# Reviewing a minibinder against a glycosyltransferase-like domain

A tryptophan on a target helix marks one end of this site, which runs across hydrophobic strands to a helix bearing an arginine. The target is the glycosyltransferase subfamily 4-like N-terminal domain-containing protein of Fructilactobacillus sanfranciscensis, and a 63-residue minibinder meets it with two helices and the loop that follows them. All structures and binding effects here are computed rather than measured, and may be mistaken.

Target sequence: MDKKVLLITPFMTGFGGTETVISNLFKRYNEDSYQKVKLEYINIGGFTDEDWQENIKNNKVIKLSDNKYVRKLQYLAFLPFIMFFILKKYKPDLVISTNPIIWSIAYMLKPFF

Starting binder: SNSAWRKELIKLLKNEFRDAKGNKSQQRILAMMILFVRYGSDAEVVFAPKVVKKAVKELEAEQ

Structure prediction before any mutation:
């Protein structure tokens, strides 16, 4: 049985080091055979540059406001609920995020699954 | 077994770490991801800059 790993990020501009890492990682993942790990990507917030995601199959984007101040409020109000839905739907074996808030919410929600 | 999928994922991440040579920002991100895979539920340590810096140095030494 494959193990499911979710890589989850907040809003991405498309120009940072994180975006480049994710794009290159999925390019290698898709080119090589990985029989024990199903790696999937979820973006919470959206992005400004769609080209960096071309190497990611079946990516999921939960679009939030393009205004960064409104988006911060949306994170405050909705992020725990969005994460609960993601964990319920995907039931991942591991969540990877370099964002400490996303990771902390996933950690606190994990016992309910 | 339980460690086999982690080893496969770490191999993928280490290959990307090697290819990111010369780019400290990318290597730090990849080191954090490797620490996530290794520590799982104890991954809070990956947000400590000293832990990440040590992991980068160890990964560089392996390469």
């Amino acid at each position: 049985m494959d193990k499911k790993v979710l890589l989850i990020t907040p809003f991405m501009t498309g120009f940072g080091g994180t975006e480049t890492v994710i794009s290159n990682l999925f390019k290698r993942y898709n080119e090589d055979s990985y029989q024990k790990v199903k790696l999937e990507y979820i973006n919470i917030g959206g992005f400004t540059d769609e080209d960096w995601q071309e190497n990611i199959k079946n990516n999921k984007v939960i679009k939030l406001s393009d205004n960064k101040y409104v988006r911060k409020l949306q994170y405050l109000a909705f992020l725990p609920f969005i994460m609960f839905f993601i964990l319920k739907k995907y039931k991942p074996d591991l969540v990877i995020s370099t964002n400490p808030i996303i990771w902390s919410i996933a950690y606190m929600l994990k016992p309910f699954f | 077994s339980n460690s086999a999928w982690r080893k496969e994922l770490i191999k993928l991440l280490k290959n990307e770490f090697r290819d990111a040579k010369g780019n400290k920002s990318q290597q730090r991100i990849l080191a954090m991801m490797i620490l996530f895979v290794r520590y799982g539920s104890d991954a809070e340590v990956v947000f400590a800059p000293k832990v990440v810096k040590k992991a980068v140095k160890e990964l560089e030494a392996e390469q």

Each variant is compared with the parent sequence, the best design at that point. Swaps are always in the binder.

## A4K and E44R

A4 in helix 1 rests on target K36, and loop residue E44 on target W103. The pair of swaps is predicted to be binding-neutral. Both new side chains keep the same partners, suggesting that charge matters little here. The parent sequence stands.

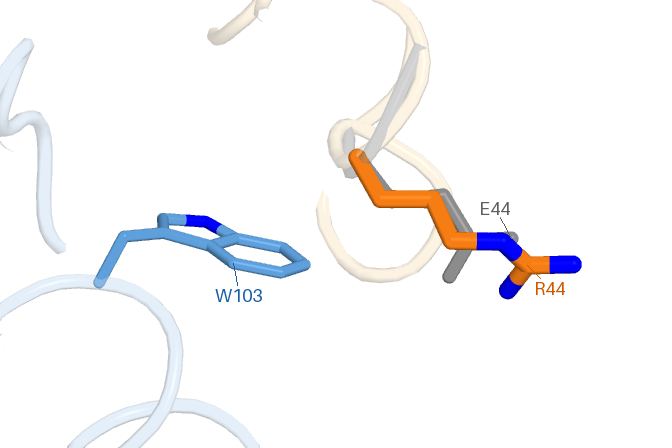
E44R beside target W103, with the old side chain gray, the new one orange and the target blue. The close-ups each come from a single predicted structure, whose polar contacts are dashed; only those that persist from model to model count as bonds in the text.

## E8L, E16D and Q26R

In helix 1, E8 hydrogen-bonds to the backbone of target Q35 and K36, and E16 forms a salt bridge with target R28. Q26 in helix 2 touches target T20 and V21. Predicted binding after these swaps is far worse than that of the parent sequence. D16 keeps the bridge and R26 its neighbours, but leucine cannot make E8's hydrogen bonds, a likely part of the cost.

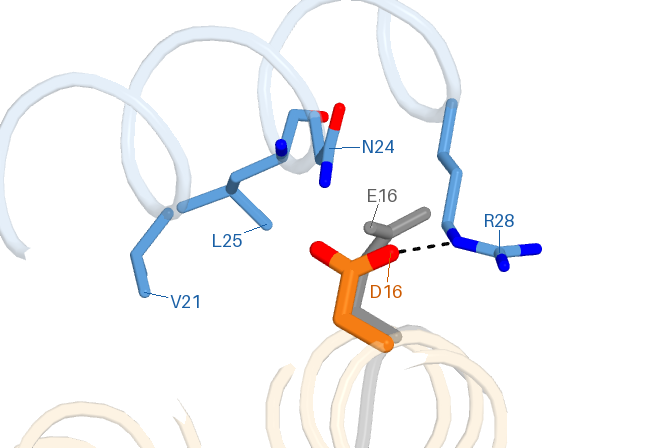
E16D with target V21, N24, L25 and R28.

## L13E, I29V and F47Y

L13 in helix 1 meets target L25; I29 in helix 2 meets target G17, T18 and V21; and loop residue F47 covers target T98 to P100 and W103. With these swaps included, the binder is expected to fall far short of the parent sequence. No reliable bound arrangement emerges. A carboxylate against the target's leucine is one plausible cause.

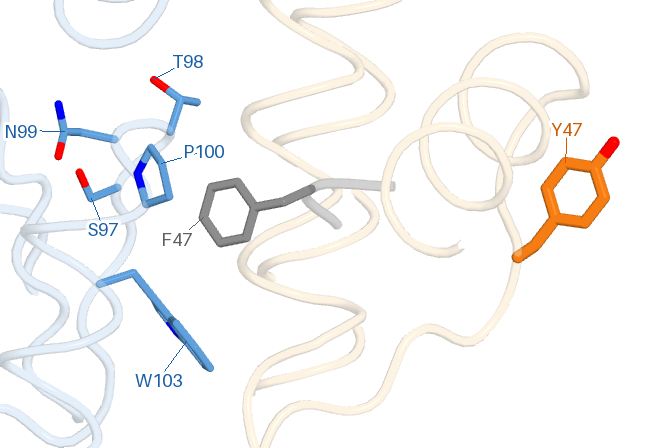
F47Y, laid onto the parent's pose, with target T98, N99, P100 and W103.

## L9R, L12S and I29L

On helix 1, L9 touches target V5, and L12 sits among target L25, R28, Y29 and Y34. I29 lies against target V21. The combination is a large predicted loss for binding. The binder cannot be placed with confidence, perhaps because two hydrophobic anchors become polar at once.

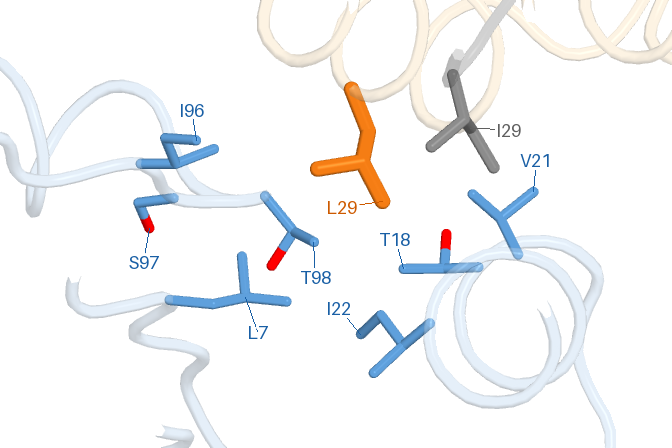
I29L with target L7, T18, V21 and T98.

## L9Y and E16K

These swaps replace the leucine on target V5 and the glutamate paired with target R28. Computed binding afterwards is far worse than that of the parent sequence. The pose is again uncertain, so crowding by tyrosine and repulsion between lysine and arginine remain conjectures.

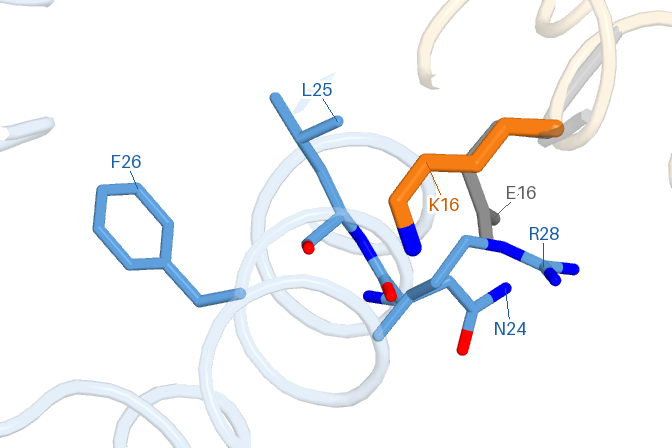
E16K, laid onto the parent's pose, with target N24, L25, F26 and R28.

## E16N and Q26R

E16 lies along target N24, L25 and R28, and Q26 against target T20 and V21. As long as both swaps are included, the binder is predicted to underperform the parent sequence. N16 loses the salt bridge and bonds to the backbone of target L25, while R26 keeps the same partners. Either the lost charge pair or the bulkier arginine could be responsible.

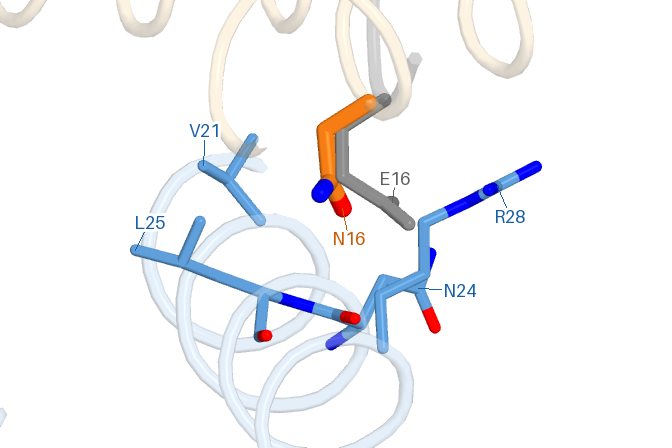
E16N with target V21, N24, L25 and R28.

## F36Q and G40P

F36 in helix 2 presses on target I96, S97 and W103, while loop residue G40 grazes target L94 and W103. Together the swaps are a predicted gain for binding, and both enter the parent sequence. Q36 still contacts target I96 and W103, and adds hydrogen bonds to W103 and the S97 backbone. It probably satisfies polar groups that phenylalanine only covers. P40 makes little contact but may stiffen the loop, so the credit cannot be divided.

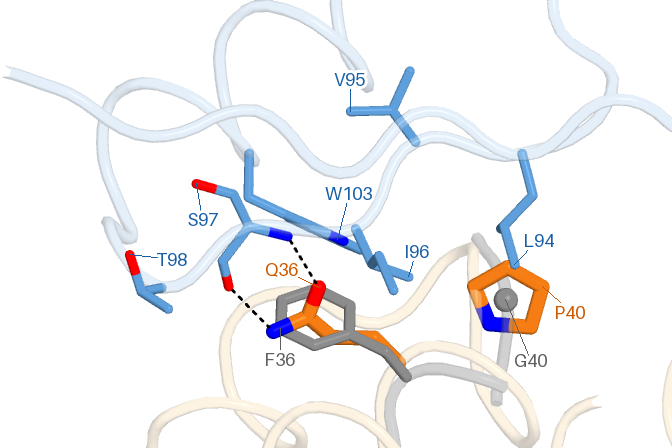
F36Q and G40P with target L94, I96, S97 and W103.

## N2D and Q36R

N2, near the binder's amino terminus, brushes target K3, and Q36 bonds to target S97 and W103. Modelled binding after these swaps is worse than that of the parent sequence. D2 gains a salt bridge with target K3, but R36 keeps only packing against W103. The lost hydrogen bonds seem to outweigh a peripheral charge pair.

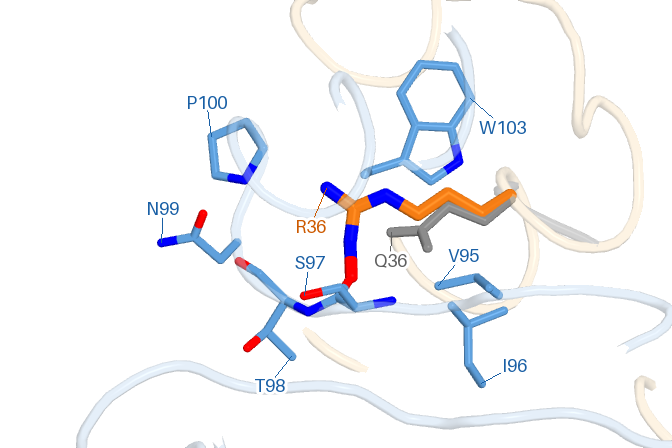
Q36R with target I96, S97, T98 and W103.

## E8M, E16Q and P40L

E8 now bonds to the backbone of target Q35, K36 and V37. E16 pairs with target R28, and P40 lies near target L94. With these swaps, the binder is expected to underperform the parent sequence by a wide margin. Q16 hydrogen-bonds to target R28 and L40 reaches L94, but M8 retains only target Y34. As with E8L, losing the grip on the target's backbone is a likely cause.

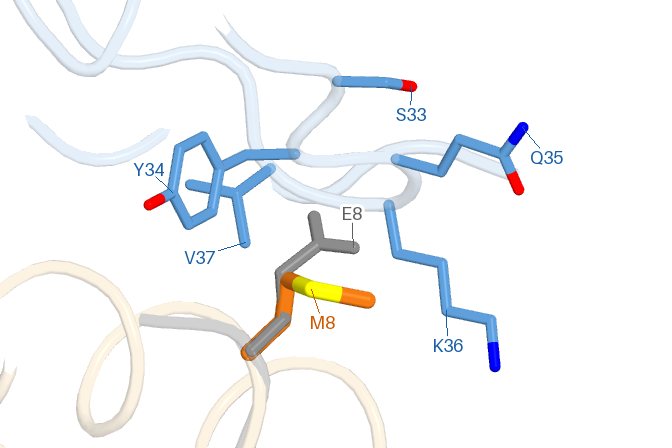
E8M with target Y34, Q35, K36 and V37.

## V45K, V46A and F47Q

In the binder's loop, V45 has no consistent partner, V46 touches target W103, and F47 covers target N99, P100 and W103. The three swaps are a computed gain for binding, and all join the parent sequence. Q47 stays against target P100 and W103 while hydrogen-bonding to the P100 backbone and to S104. A46 still meets the tryptophan, and K45 stays free. The new bonds plausibly explain the gain, though F47Q is not tested alone.

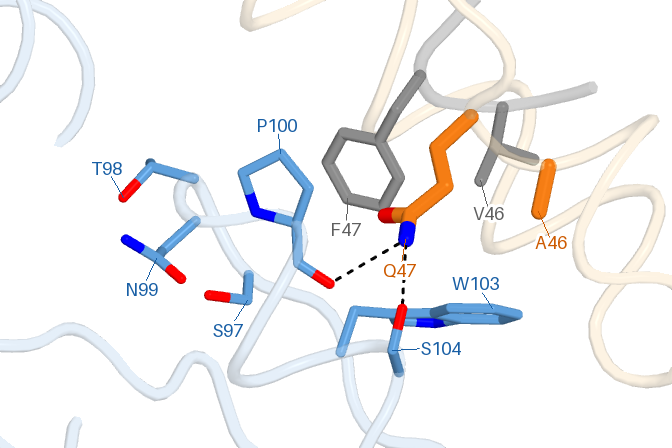
F47Q and V46A with target N99, P100, W103 and S104.

## Q26N, M33F and S41I

In helix 2, Q26 touches target G17, T20 and V21, and M33 lies on target L7 and I96 to T98. Loop residue S41 skims target Y107. Predicted binding after the swaps is far worse than that of the parent sequence. The shorter N26 reaches only target V21, F33 keeps methionine's partners, and I41 engages target Y107. Reduced reach may contribute, as may a rigid ring nudging helix 2, since binder I29 and M32 each lose a contact.

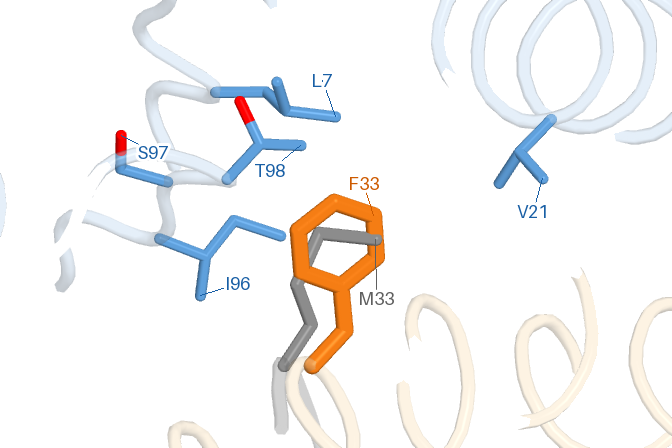
M33F with target L7, V21, I96, S97 and T98.

## L30Y and S41D

L30 in helix 2 rests on target V21, and S41 is at the fringe of target Y107. With both swaps included, the binder is predicted to track the parent sequence closely. Y30 bonds to the backbone of target V21 and D41 pairs with target K110, while binder Q26 leaves target G17 and T20. These changes may cancel, and neither swap is kept.

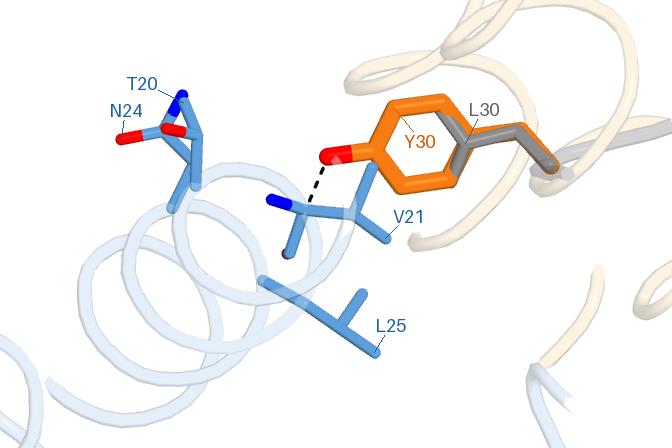
L30Y with target T20, V21, N24 and L25.

## E16S, L30Y and V37T

E16 pairs with target R28, L30 touches target V21, and binder V37 in helix 2 meets target L94. The set is binding-neutral in the prediction and is not carried forward. S16 hardly reaches the target, Y30 bonds to the target V21 backbone and touches L25, and T37 keeps its partner. The E16 salt bridge thus appears dispensable, at least alongside Y30.

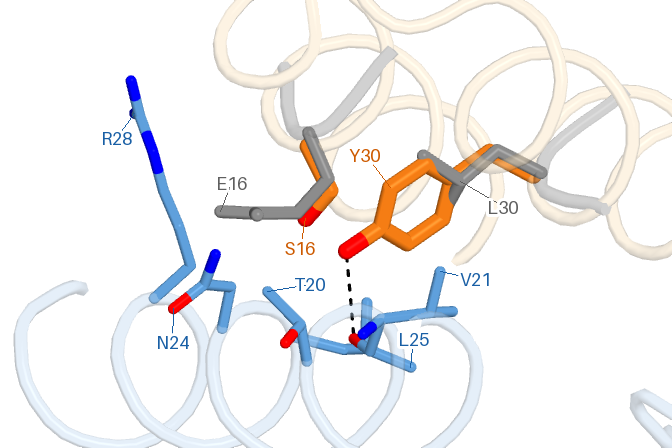
E16S and L30Y with target V21, N24, L25 and R28.

## Q26A and M32W

Q26 spans target G17, T20 and V21, and M32, also in helix 2, touches target T98 and P100. Binding after these swaps is computed to be worse than that of the parent sequence. A26 scarcely reaches target V21. W32 adds target N99, but binder M33 loses target L7, I96 and S97. Alanine may leave a gap, or tryptophan may prop the helix away from the strands.

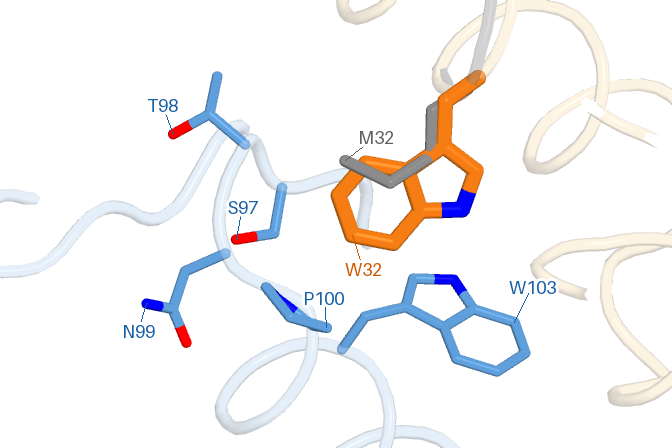
M32W with target T98, N99, P100 and W103.

## L13M and D42E

L13 sits against target L25, and loop residue D42 grazes target Y107. As long as these swaps are present, the binder is expected to underperform the parent sequence. M13 only brushes target L25 and I96, and E42 finds no lasting partner. Branched leucine probably fills this spot better than flexible methionine.

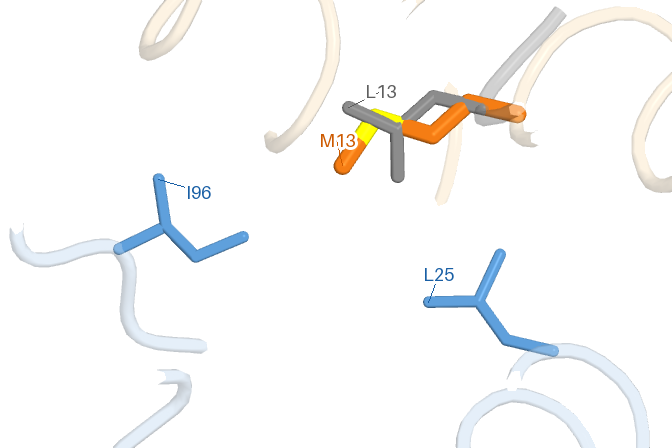
L13M with target L25 and I96.

## L12M and N15G

In helix 1, L12 nestles among target L25, R28, Y29 and Y34, and N15 leans on target R28. The swaps are predicted to be binding-neutral, and the parent sequence stands. M12 keeps all of leucine's partners, and the G15 backbone hydrogen-bonds to target R28. This pocket seems to accept another hydrophobic side chain of similar size.

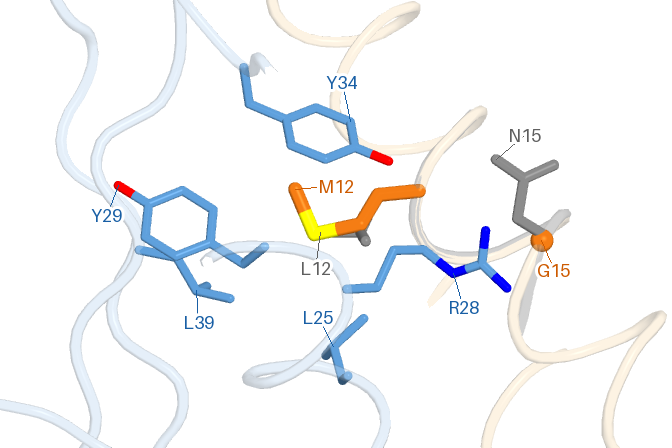
L12M and N15G with target L25, R28, Y29 and Y34.

## The design with F36Q, G40P, V45K, V46A and F47Q

The best design overall carries these five swaps. It is predicted to bind far better than the start, and its interface is modelled with confidence.

Final binder: SNSAWRKELIKLLKNEFRDAKGNKSQQRILAMMILQVRYPSDAEKAQAPKVVKKAVKELEAEQ

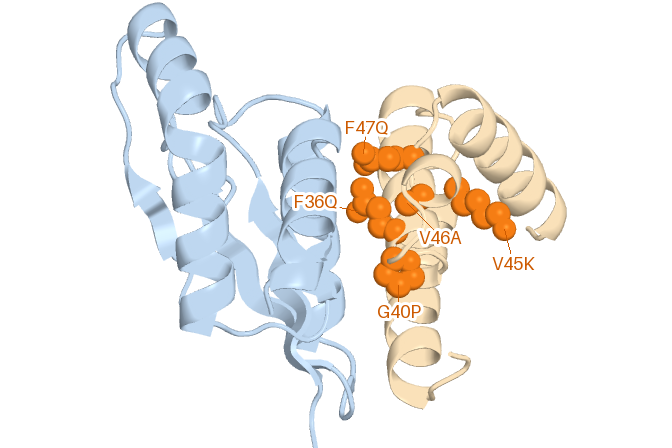
The whole final complex, with the target pale blue, the binder pale orange and side chains that differ from the start as orange spheres.

## What this target wants

Around target W103, the predictions favor side chains that both pack and hydrogen-bond: glutamine at binder position 36 for the target S97 backbone, and at 47 for the target P100 backbone and S104. Binder P40, K45 and A46 accompany them. Every variant combines swaps, so these and other single-position preferences are inferences.

On helix 1, the predictions favor E8 against the backbone of target Q35 to V37, leucines at 9 and 13, and leucine or methionine at 12. Binder W5 packs broadly on the target's strands but is never varied. On helix 2, they favor Q26 beside target V21, with I29, M32 and M33 supplying hydrophobic packing. Binder positions 4, 15, 30, 37 and 44 tolerate the changes tried, and position 16 can do without its salt bridge in at least one setting.

The predictions argue against hydrophobic replacements for E8, polar or charged residues in helix 1's leucine patch, arginine at 36, and aromatic rings at 32 or 33. Every variant that changes Q26 also fares worse. Added salt bridges at the rim bring no net predicted gain, whereas both improvements keep the packing on target W103 and add hydrogen bonds beside it.